Designing an antibody Fv against Enterococcus hirae selenocysteine synthase

This site on selenocysteine synthase from Enterococcus hirae poses a mixed chemical problem. Glutamates lie beside hydrophobic residues along a helix, a short strand and a tail, so a binder must cover greasy surface while accommodating charge.

Target sequence: MLSDKIENCLNRAQILAEKLKKIEQLEVSIEKDYSTVGGGTYPESLLPTYAVTVKSKQCHAEELQRRLRKGIVPVISRVKNERNYLDMRTIFEEELHQVFVSLEKIFCEEIT

Starting Fv: VH: QVQLVQSGAEVKKPGASVKVSCKASGYTFFVAFTHWVRQAPGQGLEWMGRIRMIDGEIKYAPRLQDRVTMTRDTSTSTVYMELSSLRSEDTAVYYCARYVKLRFGPNIVEDYWGQGTTVTVSS VL: DVVMTQSPLSLPVTLGQPASISCKSSQSLLNSKGNNLLNWFQQRPGQSPRRLIYKASKRMSGVPDRFSGSGSGTDFTLKISRVEAEDVGVYYCMQSYSSVYTFGQGTRLEIK

Co-folded model of the target and the binder:
């Protein structure tokens, strides 16, 4: 049960936020939020979560969301208050490194 | 604002080794390579190799591959170049560089170079 | 290794006049994406090198438009439309087509 405790969401959020703060172009925070979960036959459930939120002065949240979805390893975010919300209930510890790489690649590339 | 700061000048005897550091401050480009380029007195530029901060992927110039070792420390954003079995022809200024294109807004393309480290190999 | 050959090796010019430097590679630098992976560097006296041109013809940020690059395949040219005193230095071409980068021998530009 990868989403069974909110404390685990907070721990992953703290780890990811420290990684993302290394990307100078990003403003990073951690916020309480709710995940929507549930199958098609019943109303959606709202589960408490933590989100790592990012804002870039150089890239609007909708454009950042689009680029995160279209990467080789897609990263899903919610857009709220001009920020991208990375829901830690759906992002697991083994994925944190790749999320960091996906964001860094949006803001720079190597010249060949 | 990215800066690459290299370690200080070294004087070595033939047969010794030298290890030069290159520390990034400001924005760290984990997905980019750090390159090493040297220049002997009065001579042109020679590319020595590259190392990528995020995964440690390395390519060495074939002429130097038996004597050069590159390492990195991700926690300090520092790369190292070690050259062993030094000879007088290894006397040079050693540069580190990162080559990046920043995205969004004007098409900003930047290279970052260290200040250079003079290594002198003499008896 | 890809051999890069520059000419001339010494280039005295009069202030305000054009300058042209040739670079030839031992193999084509045109990649499958249609980019020529040829770079031009400037090294002013006592300074670290700086890149002027990437992908044969694209200027780096902050490089004056009097610098232009052209060519394709194996033959490349750097032009300075009007030489200024600050342009004194050594100019290098470099190929980044191979994973093993190589420089030309350099061209020393001097004001006569």

All structures here are modelled, and every effect on binding is computed rather than measured. HC and LC mark the binder's heavy and light chains, each numbered sequentially. Each trial mutates the baseline, meaning the best design so far.

1. Q: Would HC G105->Q help or hurt the interaction with the target? A: Neither, really, in the prediction, so the baseline stays. Glycine at this CDR-H3 position makes no steady contact, and glutamine only grazes target Q58. Contacts gained elsewhere, including a hydrogen bond from HC R103 to the backbone of target I106, bring no clear benefit.

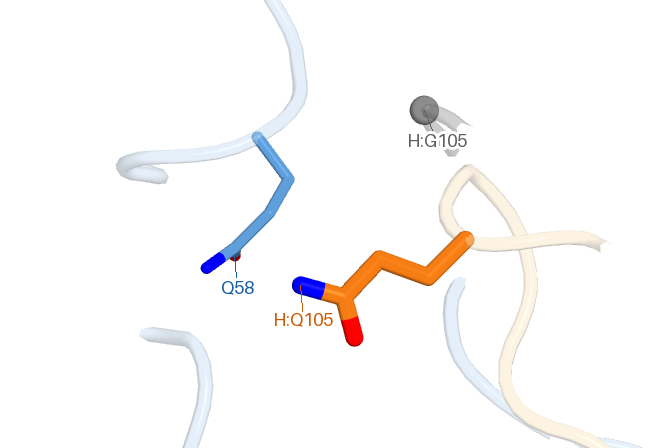
HC G105->Q near target Q58, with the old side chain gray, the new one orange and target residues blue. In every panel, a dashed line is a polar contact in that particular model; the text counts only contacts that most of the models share.

2. Q: Is HC V100->E an upgrade? A: No, a predicted downgrade, and it is dropped. This CDR-H3 valine lightly touches target E109 and I111, while the variant cannot be placed reliably. An added negative charge may be unwelcome so near the target's glutamates.

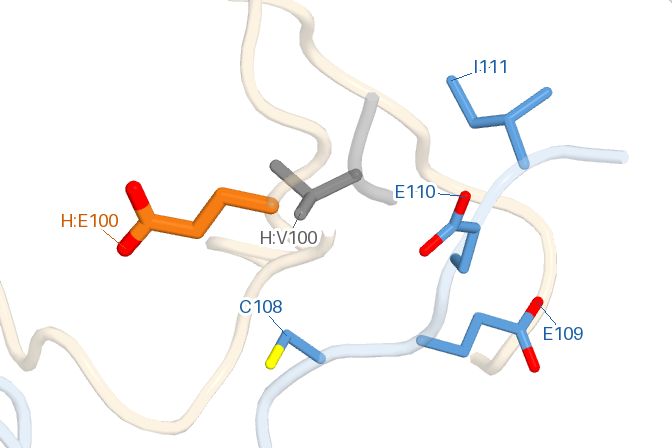
HC V100->E, overlaid on the baseline pose, beside target C108 through I111.

3. Q: Does HC F104->Q leave the target bound more firmly than the baseline does? A: No, about as firmly in the model, so phenylalanine stays. Its ring, in CDR-H3, lies against target Q58, C59, R67, I106 and F107. Glutamine keeps the packing with Q58 and F107 and hydrogen-bonds to the I106 backbone, perhaps offsetting the lost surface.

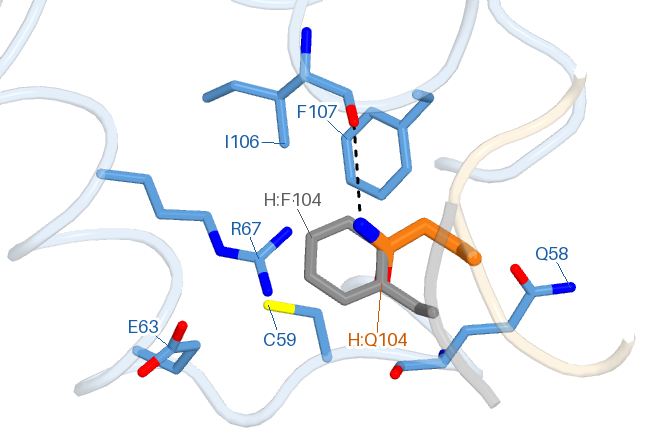
HC F104->Q among target Q58, C59, R67, I106 and F107.

4. Q: In the computational model, does HC A32->L tighten or loosen the complex? A: It tightens the complex and joins the baseline. Alanine in CDR-H1 scarcely reaches target E110, whereas leucine rests along C108, E109 and E110. The longer nonpolar side chain probably fills spare room beside the strand. HC V31 and I54 also gain packing against the target helix.

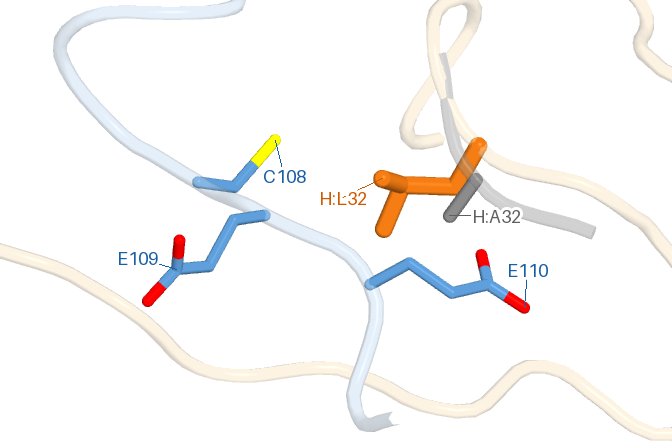
HC A32->L beside target C108, E109 and E110.

5. Q: Would LC S96->H help or hurt the interaction? A: It is predicted to hurt greatly, so serine stays. This CDR-L3 serine touches target T112 and hydrogen-bonds to its backbone. Histidine keeps both contacts and adds a hydrogen bond, so the local contacts do not explain the drop. Farther away, HC F30 loses target K22 and HC I54 loses target F100.

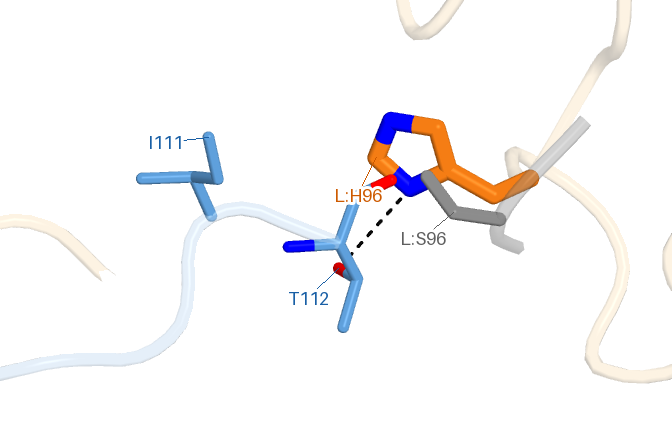
LC S96->H beside target I111 and T112.

6. Q: Is HC H35->F / HC F104->Y / LC Y101->R an upgrade? A: No, a large predicted downgrade, and none is kept. In the baseline, HC H35 hydrogen-bonds to target E110, HC F104 covers the patch around target F107, and LC Y101 brushes target I111. The variant has no dependable pose. Phenylalanine cannot make histidine's hydrogen bond, but any of the mutations could be responsible.

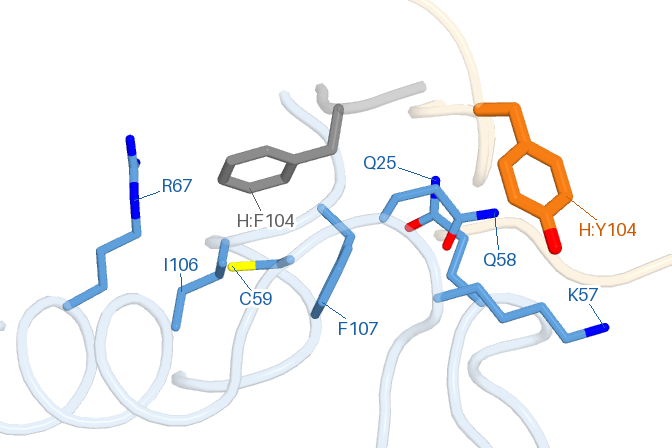
HC F104->Y, overlaid on the baseline pose, near target Q58, C59, R67, I106 and F107.

7. Q: I'm curious: does HC D111->V leave the target bound more firmly? A: No, far less firmly by prediction, so aspartate stays. This CDR-H3 residue hardly meets target I111, and the variant's placement is uncertain. Direct contacts offer little explanation, though the aspartate may support the loop's shape.

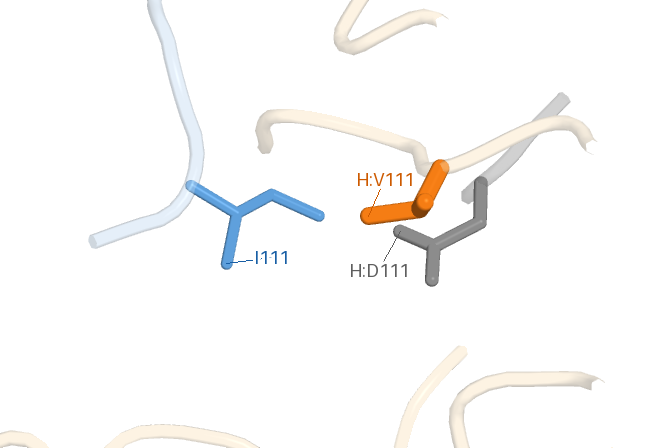
HC D111->V, overlaid on the baseline pose, near target I111.

8. Q: In the model, does HC L32->N / HC K101->L / HC E110->W tighten or loosen the complex? A: It loosens it, and the baseline stands. Asparagine trades leucine's packing for hydrogen bonds to target E110 and the E109 backbone. HC L101 keeps the backbone pairing with target E109 but loses the salt bridge. Tryptophan, like the glutamate it replaces, only skims target I111. Lost packing and lost charge pairing are both plausible causes.

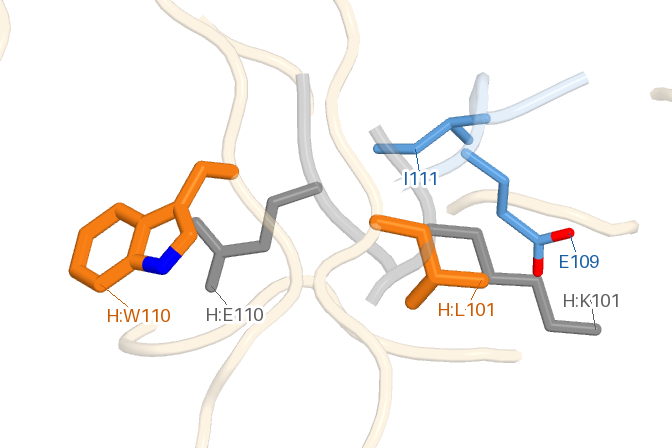
HC K101->L / HC E110->W with target E109 and I111.

9. Q: Would HC L102->Y help or hurt? A: Neither, really, as modelled, so leucine stays. It sits in CDR-H3 at the fringe of target F107 and C108, while tyrosine reaches target Q25. Packing lost elsewhere, including that of LC S96 with target T112, may cancel the gain.

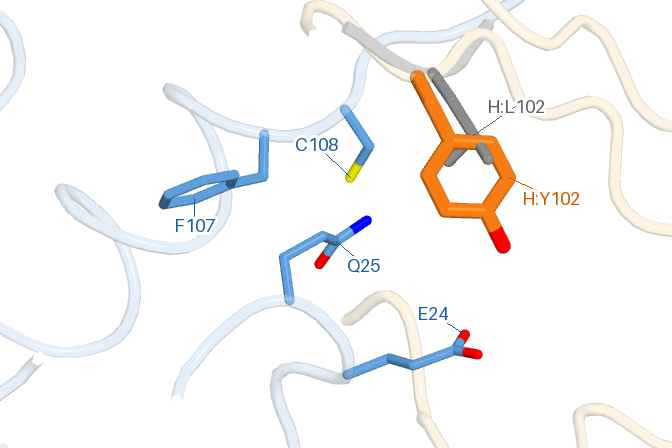
HC L102->Y near target E24, Q25, F107 and C108.

10. Q: Is HC F104->M an upgrade? A: Yes, a predicted upgrade, and it is carried forward. Methionine gives up target Q58 but retains C59, R67, I106 and F107, and neighbouring HC R103 gains packing with target I106 and C108. A flexible hydrophobic chain may let the loop settle more comfortably than a rigid ring does.

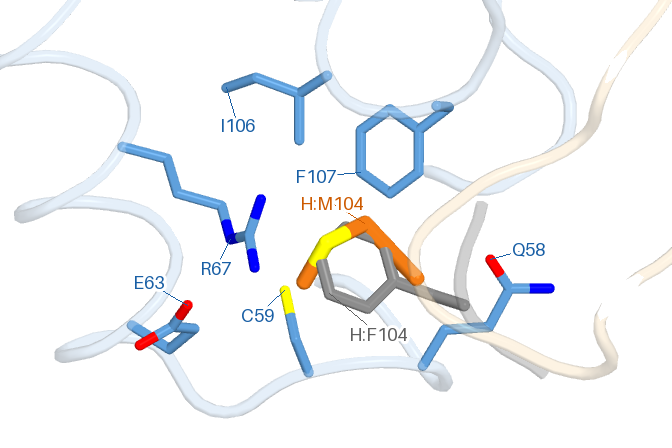
HC F104->M among target Q58, C59, R67, I106 and F107.

11. Q: Does HC Y99->F hold the target more firmly than the baseline does? A: No, less firmly in the prediction, so tyrosine stays. Both residues pair the CDR-H3 backbone with that of target I111, but only tyrosine also packs against it. The hydroxyl, their sole difference, may help position the ring.

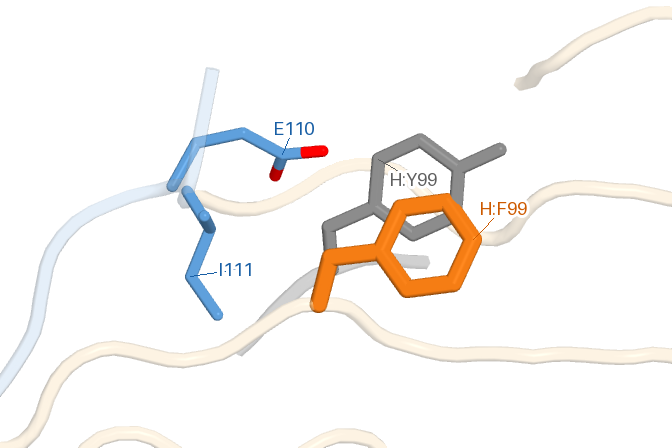
HC Y99->F beside target E110 and I111.

12. Q: In the model, does HC Y27->Q / HC M104->F / HC G105->Q tighten or loosen the complex? A: It tightens it, and all three enter the baseline. In CDR-H1, HC Q27 sheds tyrosine's packing with target I23 and Q25, keeps the E24 contact and Q25 hydrogen bond, and adds a hydrogen bond from its own backbone to E24. The restored HC F104 and new HC Q105 both lean against target Q58. Earlier, HC Q105 alone was neutral and methionine outranked phenylalanine, which suggests a role for HC Q27 or for the combination, but no variant isolates it.

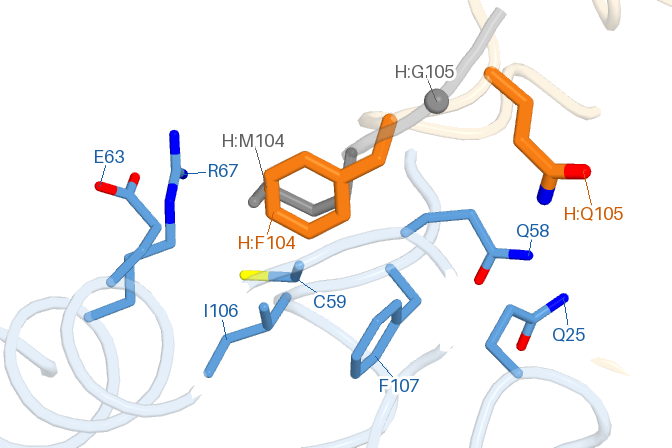
HC M104->F / HC G105->Q near target Q58, C59, R67, I106 and F107.

13. Q: Would HC K101->H help or hurt the interaction? A: Hurt, the model predicts, so lysine stays. Histidine preserves the backbone pairing and packing with target E109 and adds a hydrogen bond, but HC Q27, F30 and I54 each lose a contact. Lysine forms no salt bridge in this baseline, yet its charge may suit the acidic strand better than a mostly neutral ring.

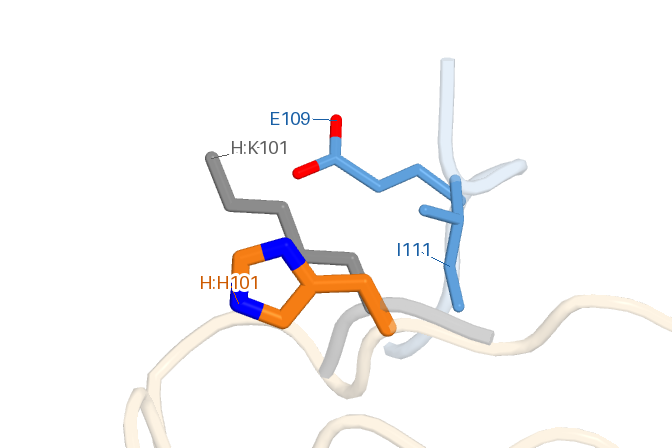
HC K101->H beside target E109 and I111.

14. Q: Is HC F33->D an upgrade? A: No, a computed downgrade, and it is dropped. Both CDR-H1 residues touch target E110 and hydrogen-bond to it through their backbone. Aspartate, however, puts a negative charge beside that glutamate, so repulsion is a likely cost.

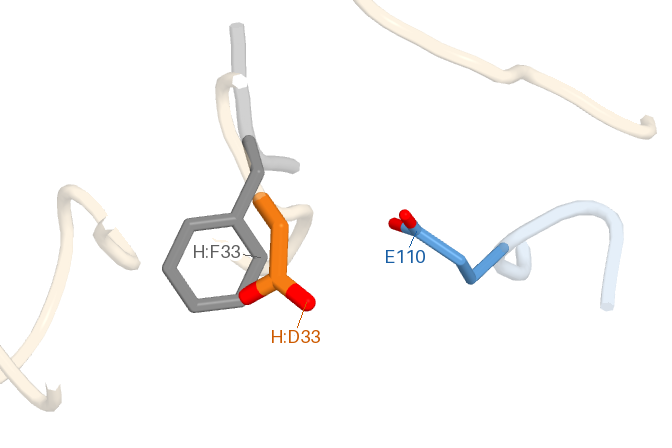
HC F33->D beside target E110.

15. Q: I'd appreciate your insight: does HC K101->A / HC F104->N / LC Y54->S leave the target bound more firmly? A: No, far less firmly by prediction, and the baseline stands. The original residues contact target E109, the F107 patch and I111, respectively. Shrinking all three may remove too much packing, but the variant gives no trustworthy pose in which to check.

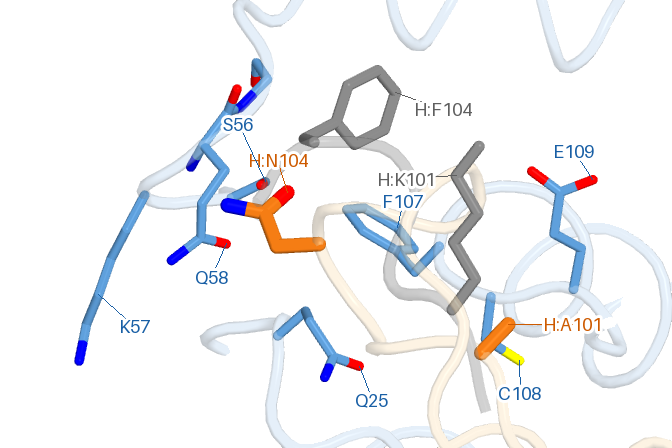
HC K101->A / HC F104->N, overlaid on the baseline pose, near target Q58, C59, F107 and E109.

16. Q: In the model, does HC F29->L / HC L32->Y / HC Q105->L tighten or loosen the complex? A: It loosens it greatly, and none is kept. In the baseline, HC F29 meets target C108, HC L32 lines the target strand, and HC Q105 meets target Q58. Tyrosine might overfill the space that leucine occupies, but with three changes and an uncertain pose, the cause remains open.

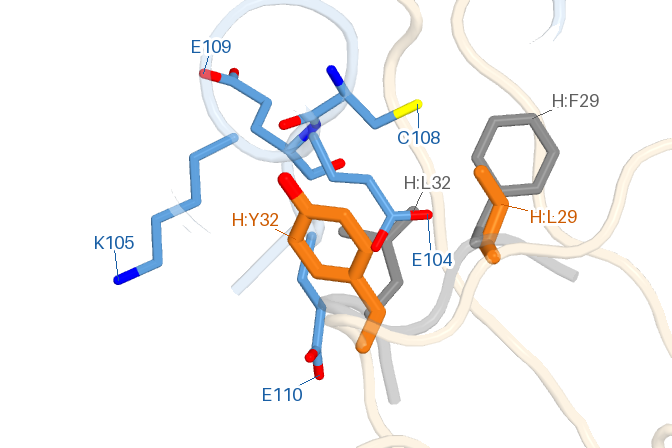
HC F29->L / HC L32->Y near target E104, K105 and C108 through E110.

The best design overall comes from trial 12. It differs from the start by HC Y27->Q / HC A32->L / HC G105->Q, ranks far above it in predicted binding, and has a confidently modelled interface.

Final Fv: VH: QVQLVQSGAEVKKPGASVKVSCKASGQTFFVLFTHWVRQAPGQGLEWMGRIRMIDGEIKYAPRLQDRVTMTRDTSTSTVYMELSSLRSEDTAVYYCARYVKLRFQPNIVEDYWGQGTTVTVSS VL: DVVMTQSPLSLPVTLGQPASISCKSSQSLLNSKGNNLLNWFQQRPGQSPRRLIYKASKRMSGVPDRFSGSGSGTDFTLKISRVEAEDVGVYYCMQSYSSVYTFGQGTRLEIK

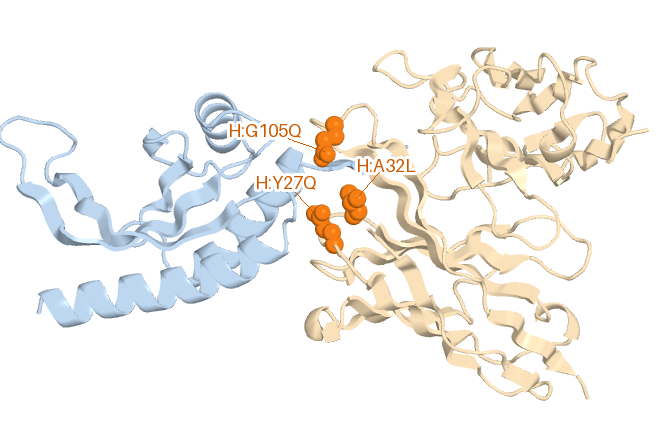
The whole final complex, with the target pale blue, the binder pale orange and side chains that differ from the start as orange spheres.

What does this target want from a binder? The predictions favor backbone hydrogen bonds from HC R103, K101 and Y99 to target F107, E109 and I111, with nonpolar packing alongside. Near the acidic strand, they prefer leucine at HC 32, phenylalanine at HC 33, tyrosine at HC 99 and lysine at HC 101. The best model also has a salt bridge from HC R103 to target E109, a hydrogen bond from HC H35 to target E110, and hydrophobic HC F30, V31 and I54 against the helix.

HC 104 is more tolerant, accepting phenylalanine or glutamine, with methionine best as a single change. Glutamines at HC 27 and 105 are favored in combination with HC F104. The predictions argue against acidic residues at HC 33 or 100, histidine in place of the small serine at LC 96, and valine in place of HC D111. An extra hydrogen bond alone is no reason to expect tighter binding.